Biochemist: The target is PaaD, a phenylacetic acid degradation protein from Pseudomonadota: MLSGDKASAALGMELQNVGAGTATLSMLVRRDMVNGHNIAHGGMVFSLADTAFACACNSHNVVNVAQSCHINFTRPALLGDVLTAKAVEVTRGRRSGVYDVRVENQDGKLVALFRGQCANLNENIVET

The starting binder, with 63 residues, is: SHMTKFQKFLIEFFSSLSKALENNGSAEEIIKKFKFKDKEQLFEYAKFFGPVFYIRLRKYFGQ

Predicted structure:
């Protein structure tokens, strides 16, 4: 039962790519992420988008924290779907940035749209 | 092919964290792999991936 508990806690995400203000993550929708109708809980889709957003806004090696975000769920995510979240920087200023994340399933259908605003704390994440 | 050292670190670090969560891995192995000072430094760097991933990591690796 310990392995089952550990497996249920895993997000099943993979960071596919990170660029300057961009990030791509994927996630397999597992049985422990869905309700009785095999539809992924909205919180799991949000978690994927939010993680992509965080990776993108921190991609410049400057500490950022989320200030606000909005998500629109446009299609249910189903058991067995492979979701891809692609975050892109819309704008970046001295103190904040805005990022869009599109979440698509394996068929290229839009599952969710996410927009986040982050605040720049003016600290490096990794000393260089 | 044009990623910075920081961006390559992020991909490798995320992959190691994800594998540990899936395979009942230990924080100590990741601390050694990335030469972190301690578990708290691991958690500080994991904040990069956002609060959802961070909270799950703290739950599974412990405070």
């Amino acid at each position: 039962m310990l392995s089952g508990d550990k497996a249920s806690a895993a997000l099943g995400m993979e960071l596919q790519n990170v660029g300057a203000g961009t990030a791509t993550l994927s996630m397999l929708v597992r049985r422990d992420m869905v309700n009785g109708h095999n539809i992924a809980h909205g919180g799991m889709v949000f978690s994927l988008a939010d993680t992509a957003f965080a990776c993108a806004c921190n991609s410049h090696n400057v500490v950022n924290v989320a200030q606000s975000c909005h998500i629109n769920f446009t299609r249910p995510a189903l058991l067995g779907d492979v979701l891809t979240a692609k975050a892109v920087e819309v704008t970046r200023g001295r103190r904040s940035g805005v990022y869009d994340v599109r979440v698509e399933n394996q068929d290229g259908k839009l599952v969710a749209l996410f927009r986040g605003q982050c605040a720049n704390l003016n600290e490096n994440i990794v000393e260089t | 092919s044009h990623m910075t050292k920081f961006q390559k670190f992020l991909i490798e670090f995320f992959s190691s964290l994800s594998k540990a969560l899936e395979n009942n891995g230990s924080a100590e192995e990741i601390i050694k792999k990335f030469k972190f000072k301690d578990k708290e430094q691991l958690f500080e760097y994991a904040k990069f991936f956002g609060p959802v991933f961070y909270i799950r990591l703290r739950k599974y690796f412990g405070q």

Where does it sit?

Structural biologist: Across the target's K6 to A20 stretch, its helix around S47 to S59, and loop residues including N61, I125 and V126. All structures and effects here are predictions, with each outcome resting on a computed assessment of the interface.

Biochemist: In the binder, F9 touches target V126, I11 touches L15 and N17, and R56 meets L11 and hydrogen-bonds to A9's backbone. Would you expect F9M/I11M/R56E to destabilise the complex?

Structural biologist: Yes, severely: no reliable pose is predicted. The charge reversal is a suspect, but the swaps can't be separated.

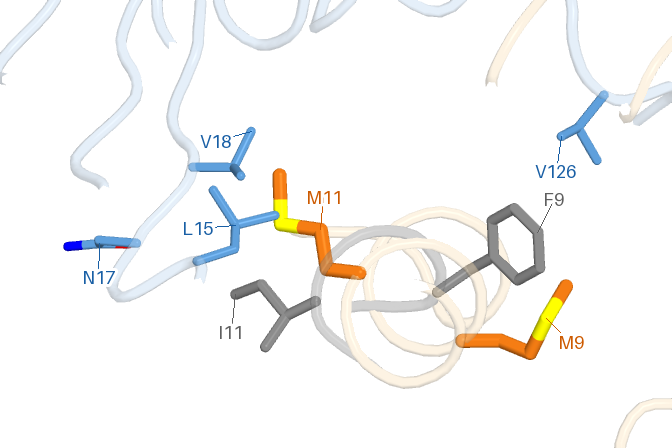
I11M and F9M on the starting pose near target L15, N17 and V126, with old side chains gray, new ones orange and target residues blue. Only one of the repeated predictions is pictured each time, with dashes for its possible hydrogen bonds; the text counts only contacts that most of the models share.

Biochemist: Would I11L/A27L/F48Y mature affinity? A27 makes no lasting contact, while F48 lies against target C55, N58, S59 and I125.

Structural biologist: Yes, predicted affinity improves, making this the current lead. Y48 keeps a backbone hydrogen bond to target N58 and reaches V63, and binder Q7 gains one to S59's backbone. The hydroxyl may suit that partly polar edge, though the credit is shared.

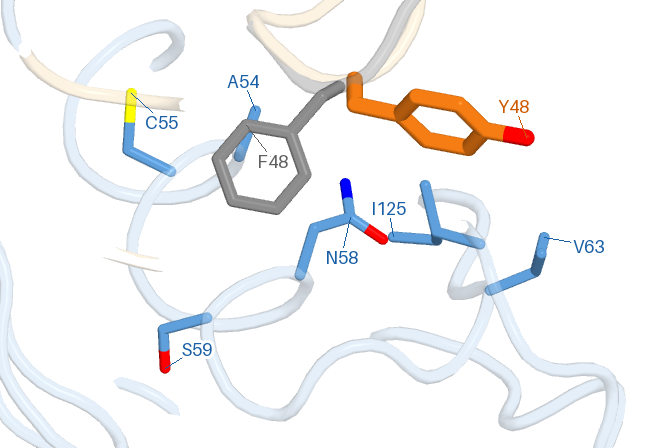
F48Y beside target N58, V63 and I125.

Biochemist: Is Q7H/F14L/Y45M likely to harm binding? Q7 touches target V18, G19 and S59; F14 spans M13 to L15, L25 and T51; Y45 covers I125 and V126.

Structural biologist: Yes, likely very harmful. H7 preserves its contacts, but L14 retains only target L15, and M45 only I125. Losing the rings probably leaves hydrophobic surface uncovered.

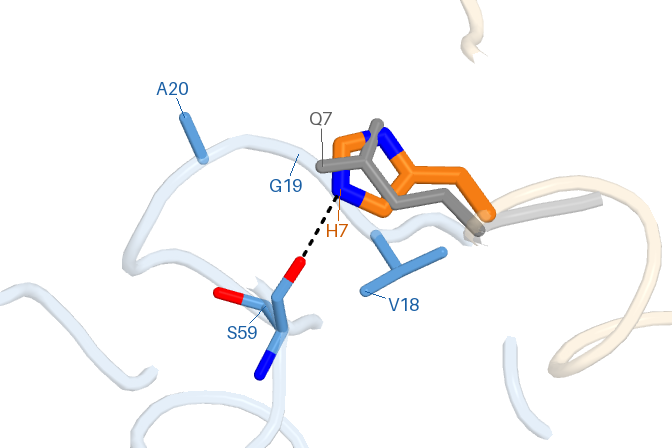
Q7H beside target V18, G19 and S59.

Biochemist: Would Q7R/L21E/F49Y destabilise the complex? Besides Q7's contacts, L21 touches target A10, and F49 touches C55.

Structural biologist: Yes, greatly, with no dependable pose predicted. Each swap adds charge or polarity near a nonpolar side chain, which may be costly.

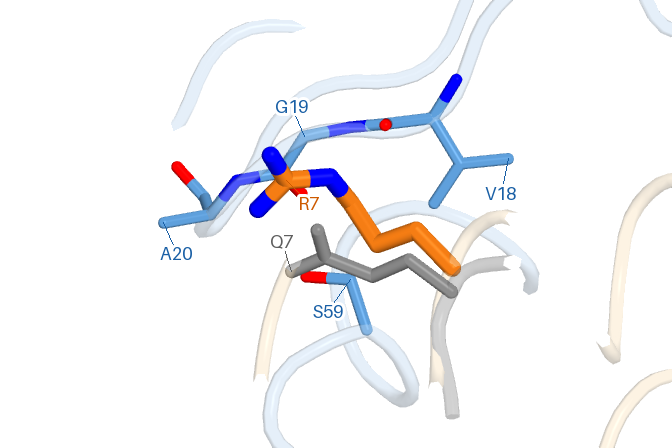
Q7R on the earlier pose near target V18, G19 and S59.

Biochemist: S15 has no lasting contact, and S18 hydrogen-bonds to target M13's backbone. Would S15N/S18Q count as affinity-maturing?

Structural biologist: Yes, modelled affinity rises, and both swaps join the current lead. N15 hydrogen-bonds to target L15's backbone, while Q18 trades the serine's bond for packing against G12 and M13. The longer amides plausibly reach this exposed main chain better.

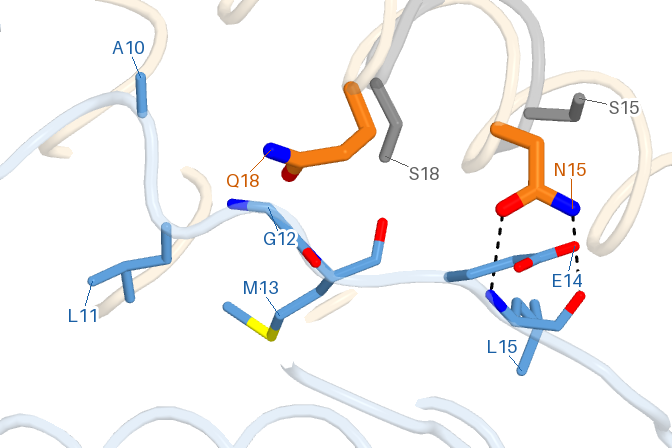
S15N and S18Q along target G12 to L15.

Biochemist: L21 now only grazes target A9 and A10, and F49 still meets C55. Is L21V/F49R harmful?

Structural biologist: Very, by prediction: the binder finds no convincing placement. Burying arginine against cysteine could explain it, though V21 may contribute.

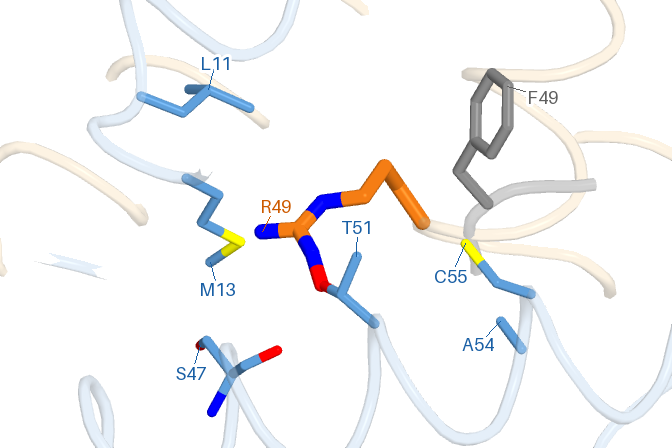
F49R near target T51, A54 and C55.

Biochemist: Would Q18R/R56L destabilise things? Q18 rests on target G12 and M13, while R56 touches L11 and now hydrogen-bonds to S47.

Structural biologist: Yes, the complex is likely less stable. R18 bonds to target M13's backbone, but L56 moves to A7 and A10. Leucine cannot supply the S47 hydrogen bond, which may matter.

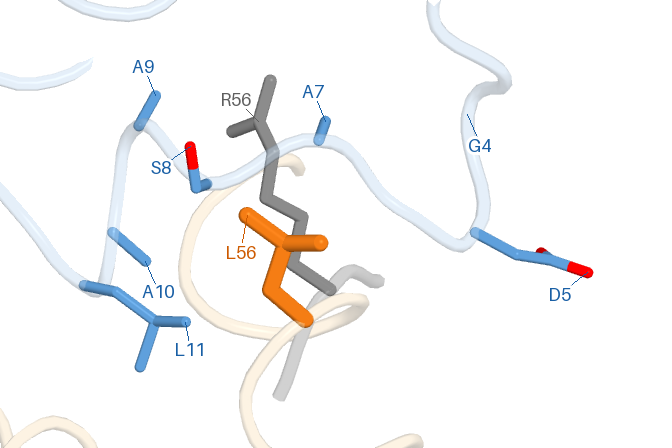
R56L near target A7, A10 and L11.

Biochemist: M3 touches target V18, and binder L11 touches L15 and N17. Does M3V/L11F mature affinity?

Structural biologist: No, predicted affinity erodes sharply. The binder shifts, V3 scarcely reaches target V18, and F11 has no stable partner. The ring may be too bulky for that strand surface.

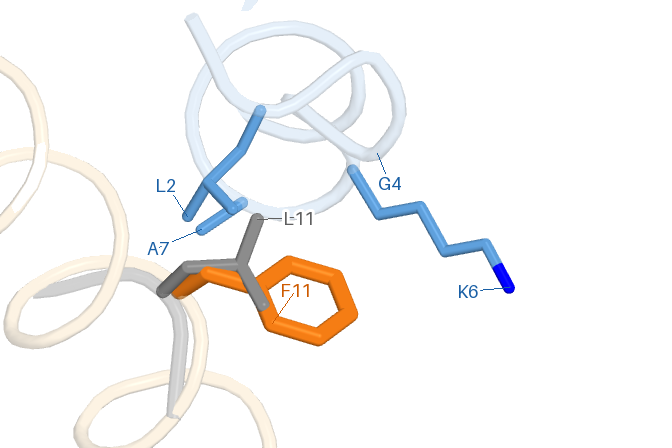
L11F with the earlier binder overlaid on the mutant's pose, near target L2, G4, K6 and A7.

Biochemist: F6 covers target S59, N61, I125 and V126, and Y60 meets K6 and A9. Is F6S/Y60F likely to hurt?

Structural biologist: Yes, binding likely weakens. S6 keeps only target N61, and F60 only K6. Serine seems too small to span the patch.

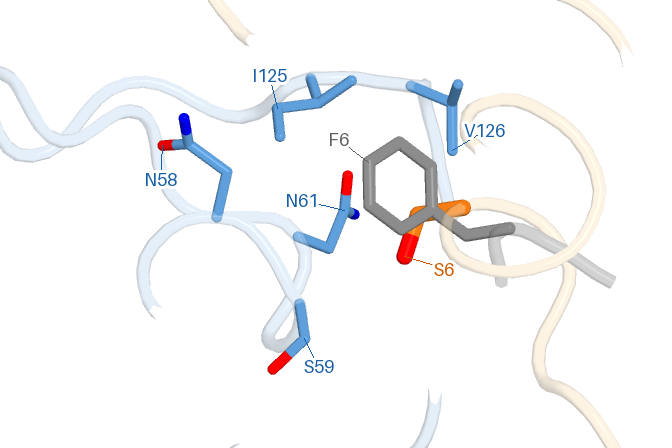
F6S near target S59, N61, I125 and V126.

Biochemist: Would F6L/Y48A destabilise the complex? F6 covers that same patch, and Y48 lies against target N58, V63 and I125.

Structural biologist: Yes, it is predicted to. L6 keeps the old neighbours and adds target H60. A48 preserves the backbone bond to N58 but loses V63 and I125, suggesting that the ring's packing counts.

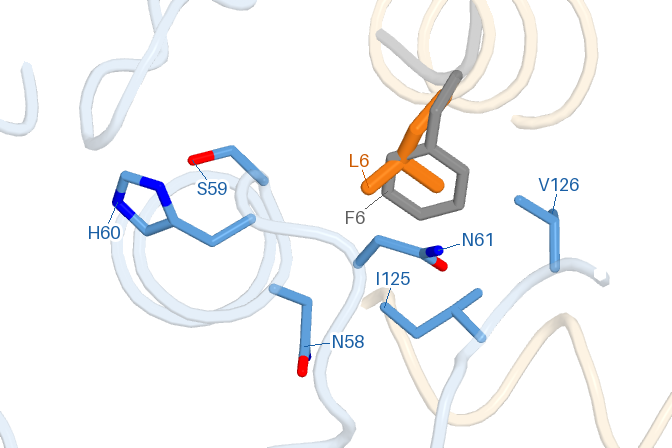
F6L near target S59, H60, N61 and I125.

Biochemist: Would F6L/L10A/F14V mature affinity? L10 skims target L15, V18, C55, N58 and S59, between F6's patch and F14's on M13, L15, L25 and T51.

Structural biologist: No, the predicted loss is large, leaving no trustworthy pose. Shrinking these side chains together probably hollows out the first helix's binding face.

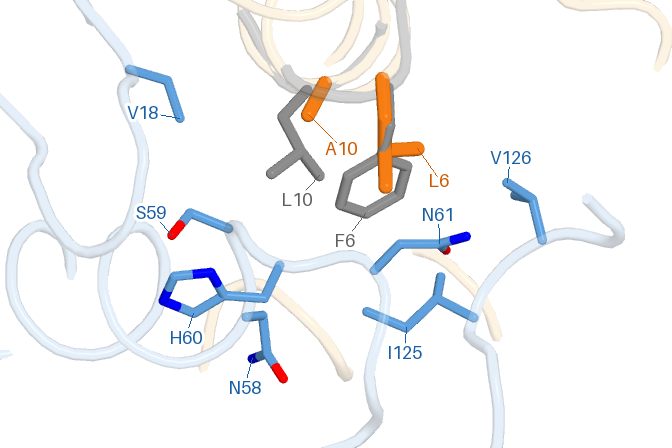
F6L and L10A on the earlier pose near target V18, S59 and I125.

Biochemist: Is Q18M/Y60K/F61Y harmful? Q18 meets target G12 and M13, Y60 meets K6 and A9, and F61 has no regular partner.

Structural biologist: No, likely neutral, so the current lead stays. M18 adds target L11, K60 merely brushes S8, and Y61 remains uninvolved. Gains and losses may cancel.

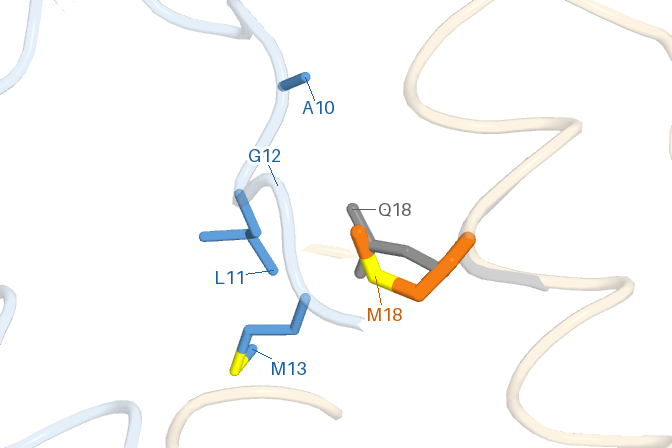
Q18M beside target L11, G12 and M13.

Biochemist: F49 sits on target C55, and R56 on L11 and S47. Would F49Y/R56E destabilise the complex?

Structural biologist: Yes, drastically; the prediction yields no reliable pose. Both swaps have appeared in mutants that lost their pose, but never alone, so either could be responsible.

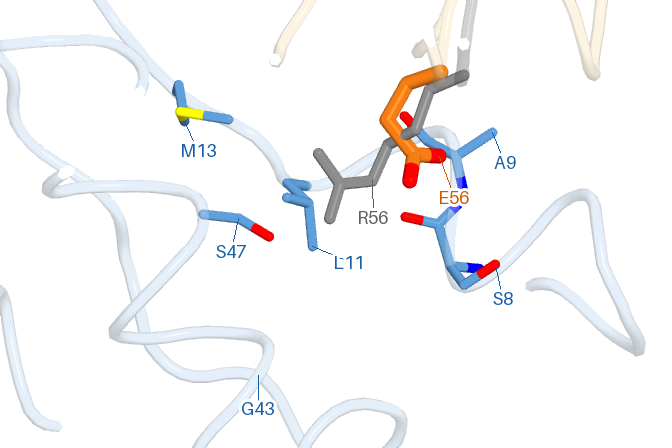
R56E on the earlier pose near target L11 and S47.

Biochemist: Is F6W/Q7W affinity-maturing? F6 spans target S59, N61, I125 and V126, and Q7 now hydrogen-bonds to the backbones of G19 and S59.

Structural biologist: No, computed affinity falls. W6 gains a bond to target N58's backbone, while W7 reaches A20 but drops the G19 bond. Binder M3, L11 and E22 also lose contacts, so the bulk may unseat the helix.

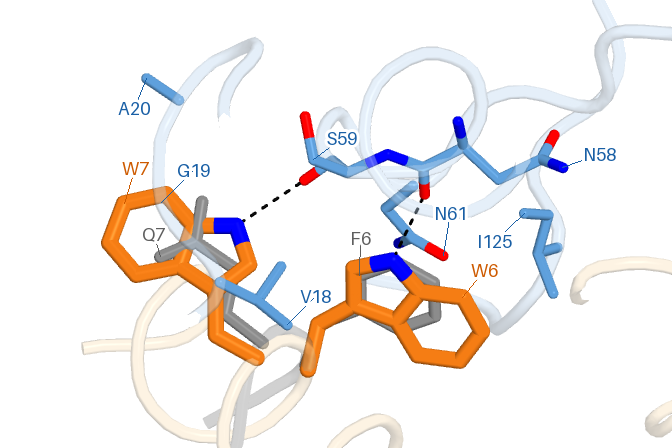
F6W and Q7W near target G19, A20, N58 and S59.

Biochemist: Is F49Y/G50A likely to be harmful? F49 contacts target C55, and G50, in a loop, grazes A54.

Structural biologist: Yes, likely severely, as no credible pose emerges. Every Y49 mutant shares that fate, hinting that a hydroxyl fits poorly here, though alanine could also strain the turn.

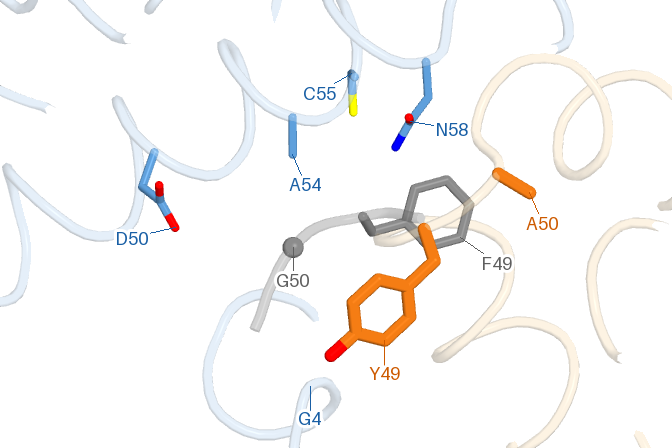
F49Y and G50A on the earlier pose near target A54 and C55.

Biochemist: Would Q7Y/Y60D destabilise the complex? Q7 bridges target G19 and S59, and Y60 leans on K6 and A9.

Structural biologist: Yes, a large loss is predicted. Y7 exchanges those backbone bonds for one to target A20, and D60 hardly touches S8. The K60 mutant tolerated similar detachment, which points to Y7 or the negative charge.

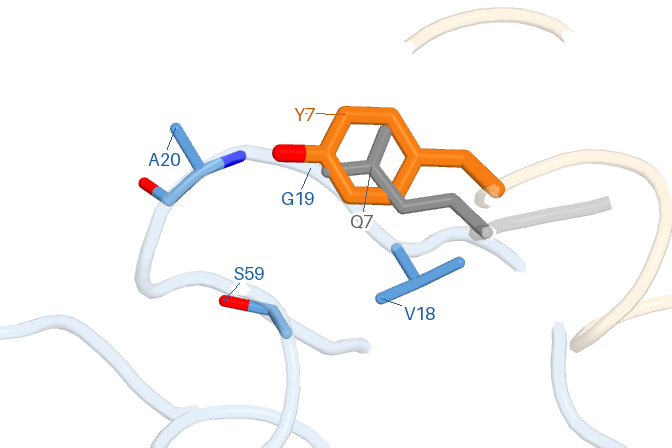
Q7Y beside target G19, A20 and S59.

Biochemist: E22 hydrogen-bonds to target G12's backbone, while F6 and Q7 meet around S59. Would F6L/Q7Y/E22F mature affinity?

Structural biologist: No, expected affinity drops steeply. L6 keeps its patch, Y7 bonds to target A20 and S59 rather than G19, and F22 reaches R30 but loses the G12 bond. The new contacts apparently cannot replace those polar anchors.

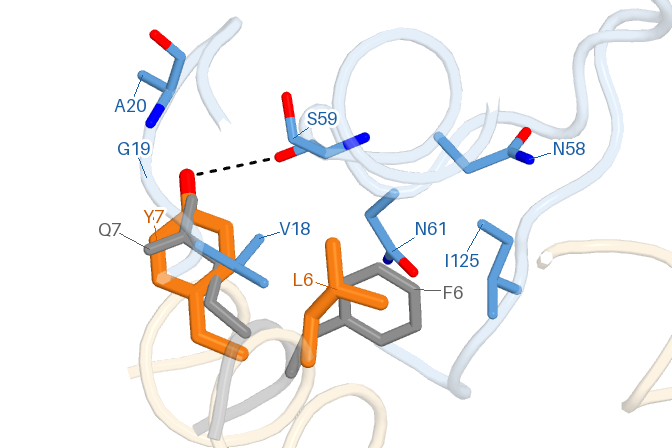
F6L and Q7Y near target G19, A20, S59 and I125.

Biochemist: Which design comes out best overall?

Structural biologist: The one carrying I11L/S15N/S18Q/A27L/F48Y, with a confident modelled interface and far better predicted binding than the start: SHMTKFQKFLLEFFNSLQKALENNGSLEEIIKKFKFKDKEQLFEYAKYFGPVFYIRLRKYFGQ

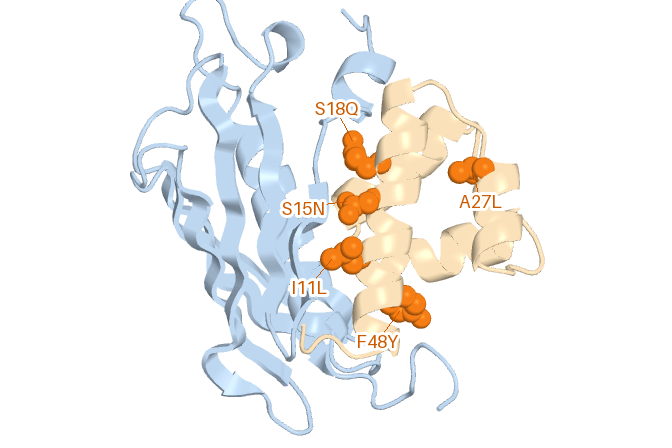
The final complex, with the target pale blue, the binder pale orange and changed side chains as orange spheres.

Biochemist: So what does this target want?

Structural biologist: The predictions favor aromatic cover on its hydrophobic patches: binder F6, Y45 and Y48 around target I125, F14 over M13, L15 and L25, and F49 on C55, with an aliphatic L11 along the strand. They also favor polar side chains that reach exposed backbone, namely binder Q7 to target G19 and S59, N15 to L15, and E22 to G12, plus R56 bonding to S47. Binder positions 18 and 60 look more flexible.

They disfavor shrinking the aromatics, putting rings at binder positions 7 or 11, adding polarity at 49 and placing an acid at 56. Because the swaps always come in groups, each single-position preference remains an inference.